Substitutions in a nanobody against translation initiation factor 2 subunit beta

The nanobody covers a patch of helix and neighbouring loops, where hydrophobic side chains lie among charged ones, on translation initiation factor 2 subunit beta from DPANN archaea. All structures are computed, and binding effects are judged from those models rather than measured.

Target: MDEYEKFLKRAQDKLPKDRLNKDRFVMPKLSSFIEGNKTVIKNIDDIAKTIRRDANHLIKFMAAELASQGVRSGMIITFIGKFPNSLANKKLEKYVVMFVLCPTCKKPDTTIIKIGRISFIKCEACGAKNPIV

Starting nanobody: QVQLAETGGGLVQPGGARTLSCAASESIFKNSILGWYRQAPGKPRELVAEIFTDGFIRYGDSLKGRFTISRDNAANTVNLQMNNLAPEDTALYYCNAFKYQGGSFLTYWGQGTQVTVSS

Predicted starting complex, target first:
């Protein structure tokens, strides 16, 4: 590598670190509405597919975070309680940070693995394994 | 304006304790997941602990039980209490803030503070 190429690499390494490579991952949004005393979500399976996670794992997480129960009917998931769309999306954001983004490098190239009774987030980008409590 | 500023590093004896503190500007601290990372010489950076806005805490592998993270939202600080320190805890410790804002994930790093554990 010549001196010019080394200089370019050093300059690139000094780019601002206040943002990740956002073009690789776009946060999905829940489509929900309130019907009586329930909150209906129509796109939970599309979201699970986008973030490459098991829909039931996501639903269970949402139920716990909303202190509610999720009832599935086809592609629709209904939670007991009146939850604004903004609250539901804030919980989805938490799920993505907790289970999809690597805790070490914050890249989304991850899988969940289980070793014994402990689950880990394994990152294919940086190789880190981080326990899930 | 200072983005993230770590304090509390230094030399410590094995078995000792130390508290690291990180001050953040209000704009960076607000709605951020706050955390501590460390990097020992020749090793990759690793998560030590992070604390979410709702108080949920995640610890790095094999660090739980000796280290405690806390946040003070009034002071815009995140602290790491480290107990029973050993030579393998010697590293450069970095404060980190991470948030989703304006359709993007934003990350902020401090310059780091050195913790050295020696006899």
């Amino acid at each position: 590598m010549d001196e010019y190429e080394k200089f370019l690499k050093r300059a690139q390494d000094k780019l601002p670190k206040d943002r990740l490579n956002k073009d690789r991952f776009v946060m999905p949004k829940l489509s929900s509405f309130i019907e009586g005393n329930k909150t209906v979500i129509k796109n939970i399976d599309d979201i699970a597919k986008t973030i490459r996670r098991d829909a039931n794992h996501l639903i269970k997480f949402m139920a716990a975070e909303l202190a509610s129960q999720g009832v599935r009917s086809g592609m629709i998931i209904t939670f007991i309680g009146k939850f604004p769309n903004s609250l539901a999306n804030k919980k989805l954001e938490k799920y993505v940070v907790m289970f999809v983004l690597c805790p070490t490098c914050k890249k989304p190239d991850t899988t969940i693995i289980k070793i014994g009774r402990i689950s880990f987030i394994k990152c294919e980008a940086c190789g880190a394994k981080n326990p899930i409590v | 304006q200072v983005q993230l500023a770590e304090t509390g590093g230094g030399l410590v004896q094995p078995g000792g304790a130390r508290t690291l503190s990180c001050a953040a500007s209000e704009s960076i601290f607000k709605n951020s997941i706050l955390g501590w990372y460390r990097q020992a010489p020749g090793k990759p950076r690793e998560l030590v602990a992070e604390i979410f806005t709702d108080g949920f805490i995640r610890y790095g592998d094999s660090l739980k039980g000796r280290f405690t993270i806390s946040r003070d939202n009034a002071a815009n600080t995140v602290n790491l209490q480290m107990n029973n320190l050993a030579p393998e805890d010697t590293a450069l410790y970095y404060c980190n803030a991470f948030k989703y804002q304006g359709g993007s994930f934003l990350t902020y790093w401090g310059q780091g503070t050195q913790v050295t554990v020696s006899s």

Numbering is sequential along each chain, not by an antibody scheme. All substitutions are in the nanobody, and the starting design is the initial lead.

The first mutant combines D54N, Y100L and F105E. CDR2 Asp54 pairs with target Lys94, while in CDR3, Tyr100 contacts target Met27 and Glu93, and Phe105 covers target Lys22, Phe25, Met27 and Leu101. The result is a large predicted affinity loss. No reliable complex forms, perhaps because a salt bridge disappears as charge enters a hydrophobic patch.

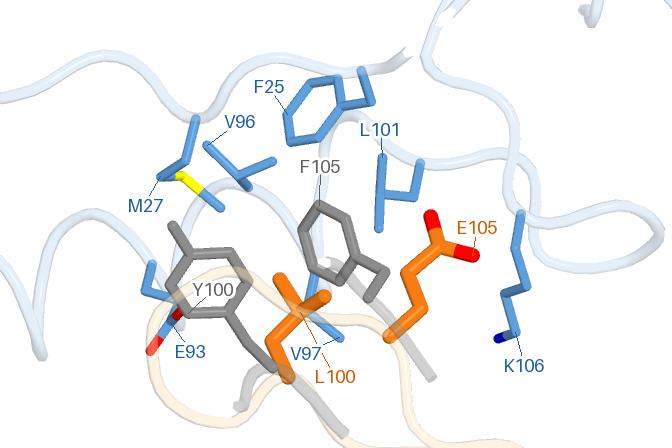
F105E and Y100L (old side chains gray, new orange) near target Phe25, Met27 and Glu93 (blue). Throughout, dashed lines are the polar contacts of just the one model drawn; the discussion ignores those that don't recur across predictions.

E50K, F52I and S104N alter two CDR2 contacts, Glu50 with target Lys106 and Phe52 with target Lys94, Val97 and Met98, plus the unengaged Ser104. The predicted interaction is severely undermined. Placement becomes uncertain, and repulsion between Lys50 and target Lys106 may contribute.

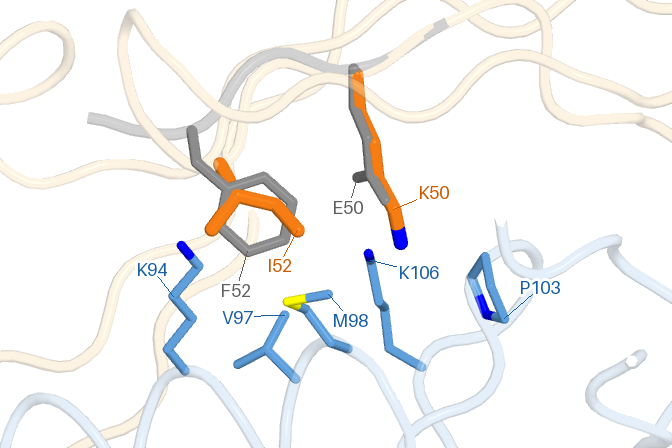
F52I and E50K, overlaid on the earlier pose, near target Val97, Met98 and Lys106.

F52Q and F105L remove the rings lying on the target's Lys94–Met98 helical stretch and Phe25–Met27 loop, respectively. Against the current lead, this mutant loses heavily on predicted affinity. It finds no dependable orientation, possibly because polar glutamine covers the hydrophobic helix face poorly.

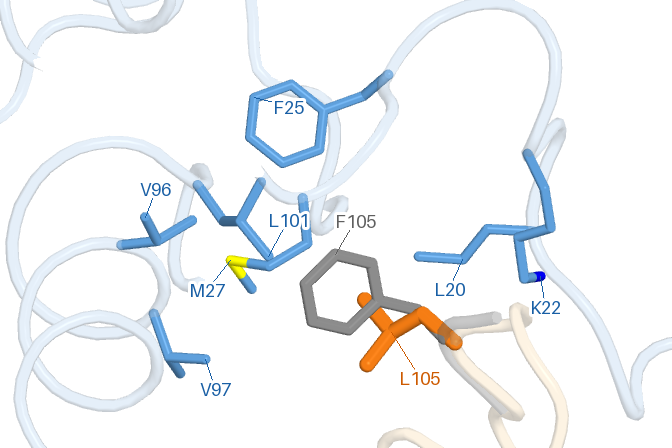
F105L, overlaid on the earlier pose, near target Phe25, Met27 and Leu101.

I33T, D54Q and L106Q replace CDR1 Ile33, which rests on target Val97, the salt-bridging Asp54, and Leu106, which grazes target Asp18 and Lys22. Predicted affinity falls steeply. No trustworthy pose emerges, and loss of the charge facing target Lys94 is again a candidate cause.

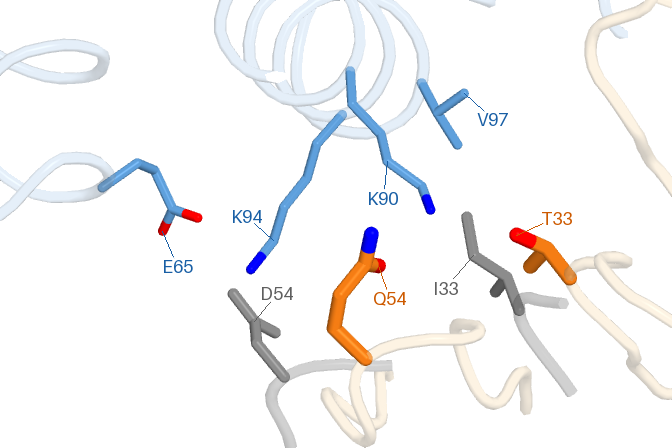
D54Q and I33T near target Lys94 and Val97.

F98G and Y108L act on CDR3, where Phe98 contacts target Val97, Leu101 and Lys106, and Tyr108 brushes target Lys17. The modelled interaction is essentially undisturbed in strength, and the lead stays. Gly98 makes no stable contact, but the nanobody shifts, Leu108 reaches target Lys22 and framework Tyr37 engages target Lys106, which may compensate.

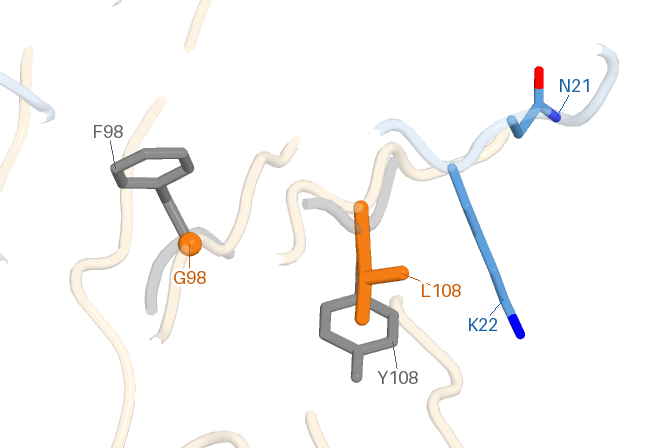
F98G and Y108L near target Asn21 and Lys22, with the old binder overlaid on the new pose.

I33F and S104D change the residue on target Val97 and a serine without a regular partner. This mutant wins on predicted affinity and becomes the current lead. Phe33 still lies on Val97, Asp104 skims target Asn21, and Asp54 now also packs against target Lys94. The larger ring may fill the interface better, though neither substitution is tested alone.

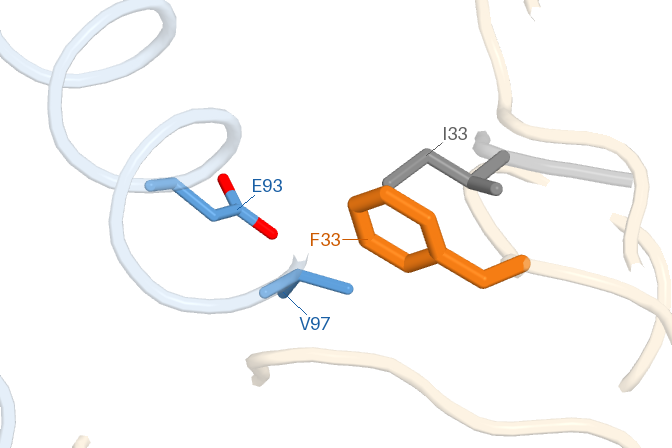
I33F beside target Glu93 and Val97.

Y100R and D104N replace the tyrosine on target Met27 and Glu93 and the aspartate near target Asn21. The outcome is a predicted affinity loss. Arg100 forms a salt bridge with Glu93 and Asn104 meets target Arg24, but the pose moves and Phe105 leaves target Phe25 and Leu101. An ion pair apparently cannot repay the lost packing.

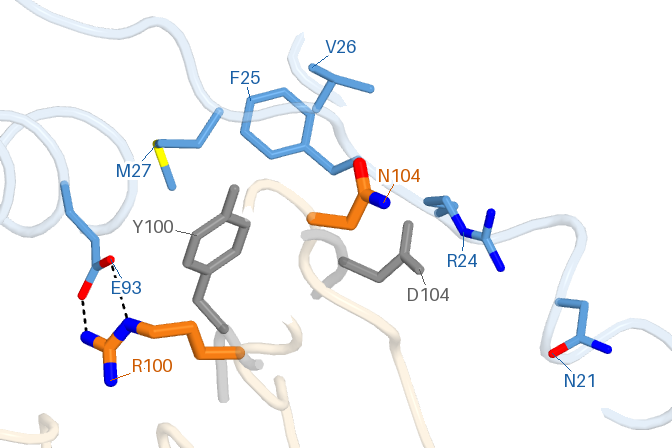
Y100R and D104N near target Arg24, Met27 and Glu93.

F52N, D104T and L106Y alter the ring on the target helix and two CDR3 residues with little or no contact. With these substitutions, the predicted interaction is badly weakened. The complex is poorly defined, as in both earlier mutants lacking an aromatic residue at 52.

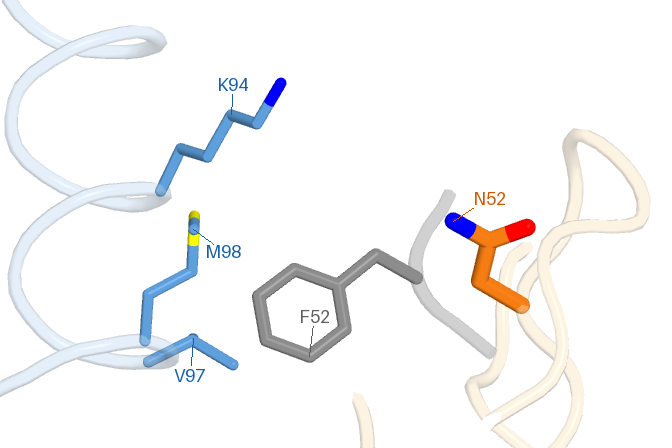
F52N opposite target Lys94, Val97 and Met98.

I57A, Y100F and Q101E involve one contacting residue, Tyr100, on target Met27 and Glu93. The mutant beats the current lead on predicted affinity and replaces it. In a shifted pose, Phe100 adds target Phe25 and Val97, Gly103 forms a backbone hydrogen bond with Met27, and Phe105 moves from Phe25 and Met27 to target Lys106. Dropping the hydroxyl plausibly lets the ring settle among nonpolar groups, although Ala57 and Glu101 could act indirectly.

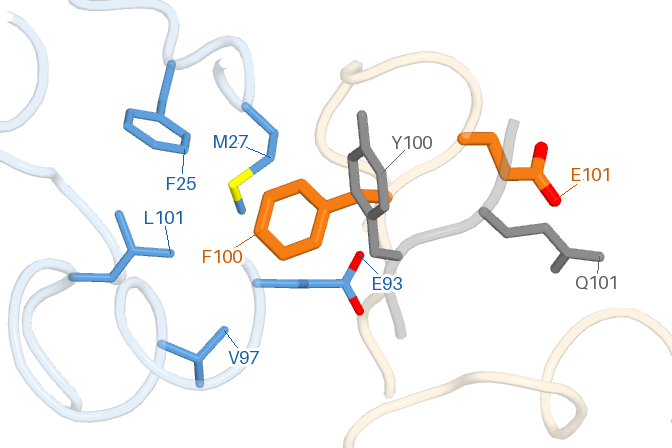
Y100F and Q101E near target Phe25, Met27, Glu93 and Val97.

F98V, G103M and Y108R change Phe98, now on target Val97 and Lys106, the hydrogen-bonded Gly103, and the uninvolved Tyr108. Predicted affinity drops sharply. Met103 keeps the backbone bond and adds target Val26 and Lys29, but framework Tyr37 loses target Pro103 and Thr104. The accompanying pose shift may cost more than the new packing supplies.

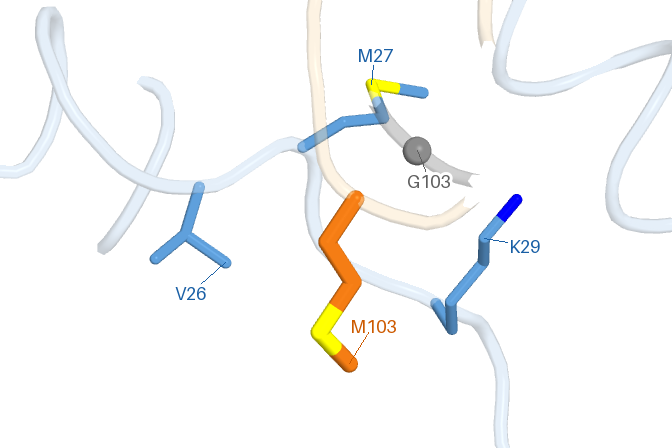
G103M near target Val26, Met27 and Lys29.

F33V, L34M and T107D affect Phe33, on target Glu93 and Val97, and two residues without stable contacts. The modelled interaction is undermined. Val33 hardly reaches Val97, and Asp107 pairs with target Lys106 while Glu50 loses it, so packing seems to be surrendered for no net gain in salt bridges.

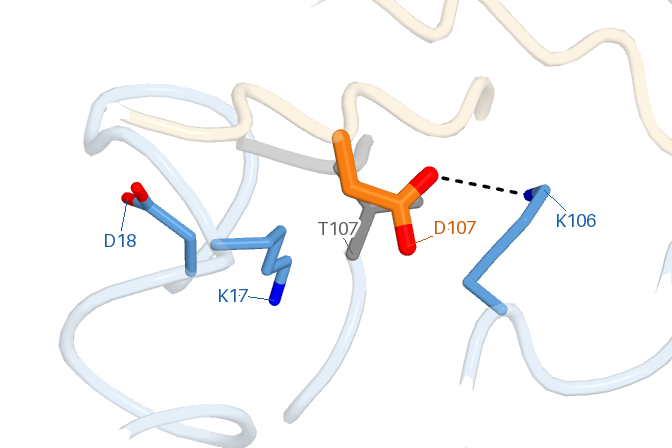
T107D near target Lys17, Asp18 and Lys106.

L34M, D104Y and F105P replace the noncontacting Leu34, Asp104 at the edge of target Val26, and Phe105 on target Lys106. The mutant wins on predicted affinity and is carried forward. The pose adjusts, and Tyr104 spreads over target Arg19, Leu20 and Val26, while Pro105 only skirts target Arg24 and Phe25. New aromatic packing and a stiffer loop may both help, and a ring at 105 proves dispensable here.

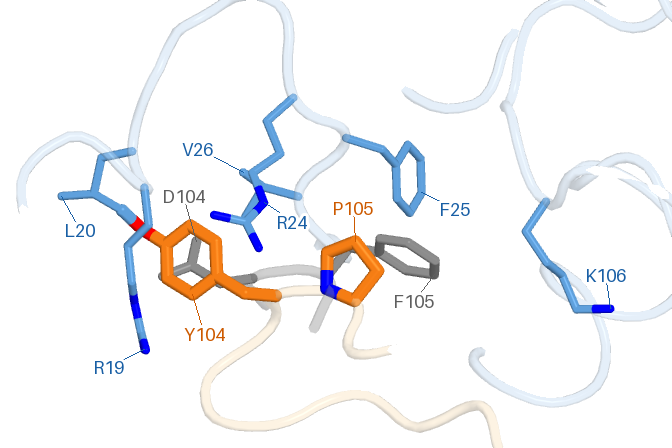
D104Y and F105P near target Arg19, Leu20, Phe25 and Val26.

I28V, F52W and F100I change a noncontacting CDR1 residue, Phe52 on the target helix, and Phe100 on target Phe25, Met27, Glu93 and Val97. Predicted affinity declines. Trp52 keeps the same partners, but Ile100 loses Phe25 and Val97, suggesting that a branched chain cannot span this site.

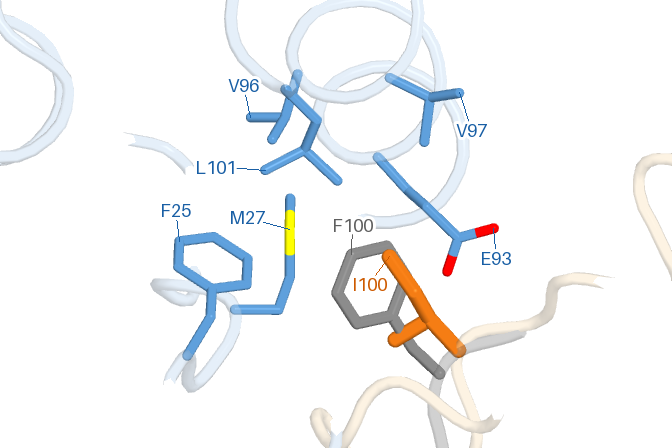
F100I near target Phe25, Met27, Glu93 and Val97.

E26K, Y59W and Y104I alter the unengaged Glu26, Tyr59 at the fringe of target Pro131, and Tyr104 on target Arg19, Leu20 and Val26. The predicted interaction is about as strong as before, and the lead is retained. Trp59 remains peripheral and Ile104 holds only Val26, so that hydrophobic contact may suffice.

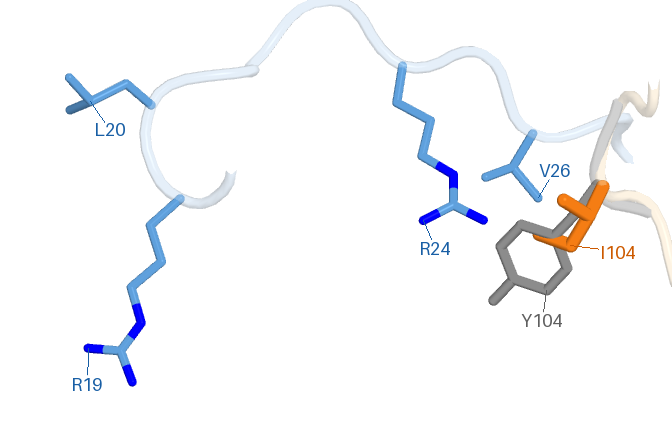
Y104I near target Arg19, Leu20 and Val26.

F98L, Y104G and P105L replace Phe98, now on target Leu101 and Lys106, together with Tyr104 and Pro105 along the target's Arg19–Val26 loop. Against the current lead, the mutant loses heavily on predicted affinity. Leu98 keeps only Leu101 and Leu105 meets target Asp23 and Leu101, while Gly104 gives up the loop packing and Phe100 slips off target Phe25. A more flexible CDR3 may contribute.

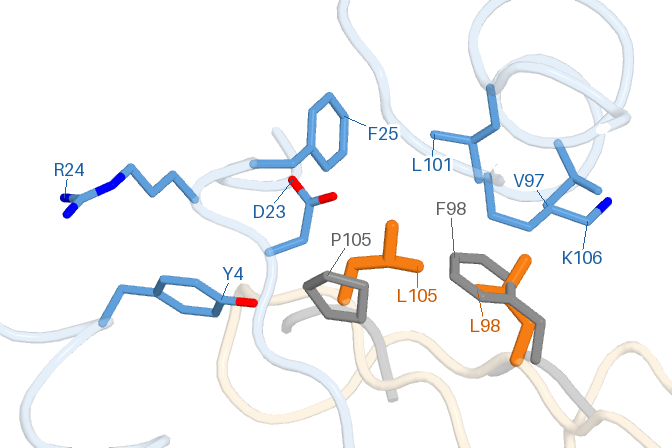
P105L and F98L near target Asp23, Leu101 and Lys106.

F100Y and P105D change the ring on target Phe25, Met27, Glu93 and Val97 and the proline beside target Arg24. A loss of affinity is predicted. Tyr100 trades Glu93 and Val97 for target Leu101, and Asp105 finds no lasting partner. This fits a preference for the hydroxyl-free ring, though losing proline could also matter.

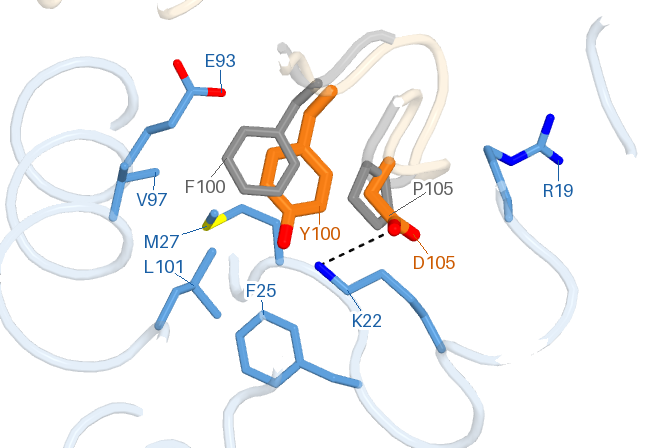
F100Y and P105D near target Phe25, Met27, Val97 and Leu101.

E50W, R58M and P105D remove the salt bridge to target Lys106, the Arg58 hydrogen bonds to the backbone of target Val97 and Met98, and the lightly contacting proline. The modelled interaction is strongly undermined. Trp50 lies against Val97 and Lys106, Met58 against Met98, and Asp105 pairs with target Arg24. These contacts seem poor replacements for the polar anchors of CDR2.

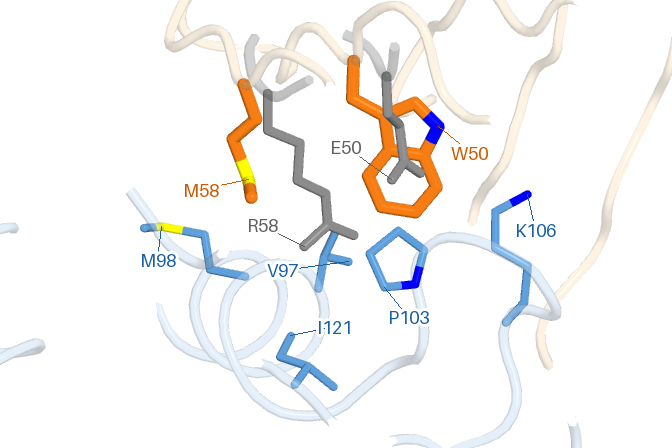
R58M and E50W near target Val97, Met98 and Lys106.

D54G and F98M replace the partner of target Lys94 and the ring on target Leu101 and Lys106. This mutant falls far behind the current lead on predicted affinity. It has no convincing pose, like every mutant lacking Asp54, even though that aspartate sits near the like-charged target Glu65.

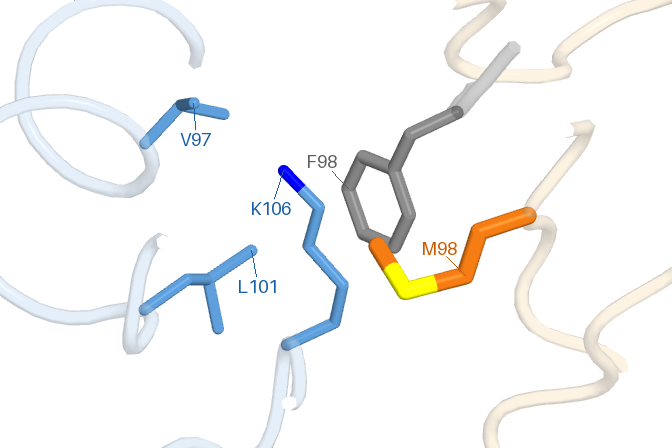
F98M near target Val97, Leu101 and Lys106.

The best design overall carries I33F, L34M, I57A, Y100F, Q101E, S104Y and F105P. Its interface is confidently modelled, and its predicted binding is far better than the starting design's.

Final nanobody: QVQLAETGGGLVQPGGARTLSCAASESIFKNSFMGWYRQAPGKPRELVAEIFTDGFARYGDSLKGRFTISRDNAANTVNLQMNNLAPEDTALYYCNAFKFEGGYPLTYWGQGTQVTVSS

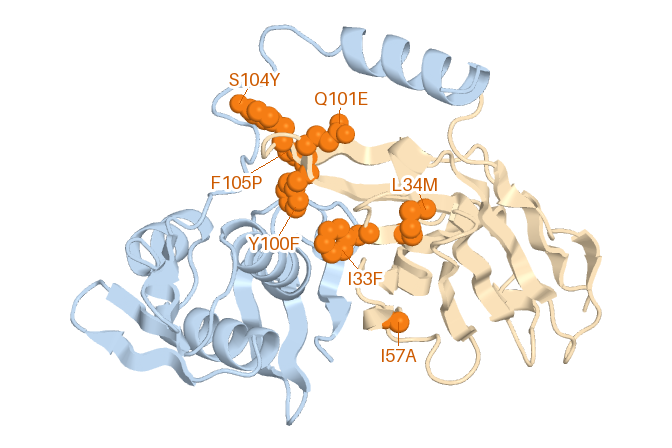
The final complex, target pale blue and binder pale orange, with side chains that differ from the start as orange spheres.

Because substitutions come in groups, preferences at single positions remain inferences. The predictions favor phenylalanines at nanobody positions 33, 52 and 100, covering target Val97, Met98, Phe25 and Met27. They favor polar anchors around this core: Glu50 for target Lys106, Asp54 for target Lys94, and Arg58 and Tyr37 for the target backbone. In CDR3, they support keeping Gly103, a bulky residue such as tyrosine or isoleucine at 104 on target Val26, and proline at 105. Phe98 is the safer choice, although one glycine mutant holds level.

The models disfavor neutralizing or reversing the two acidic anchors, replacing the core rings with smaller or polar side chains, and adding salt bridges at the expense of existing packing.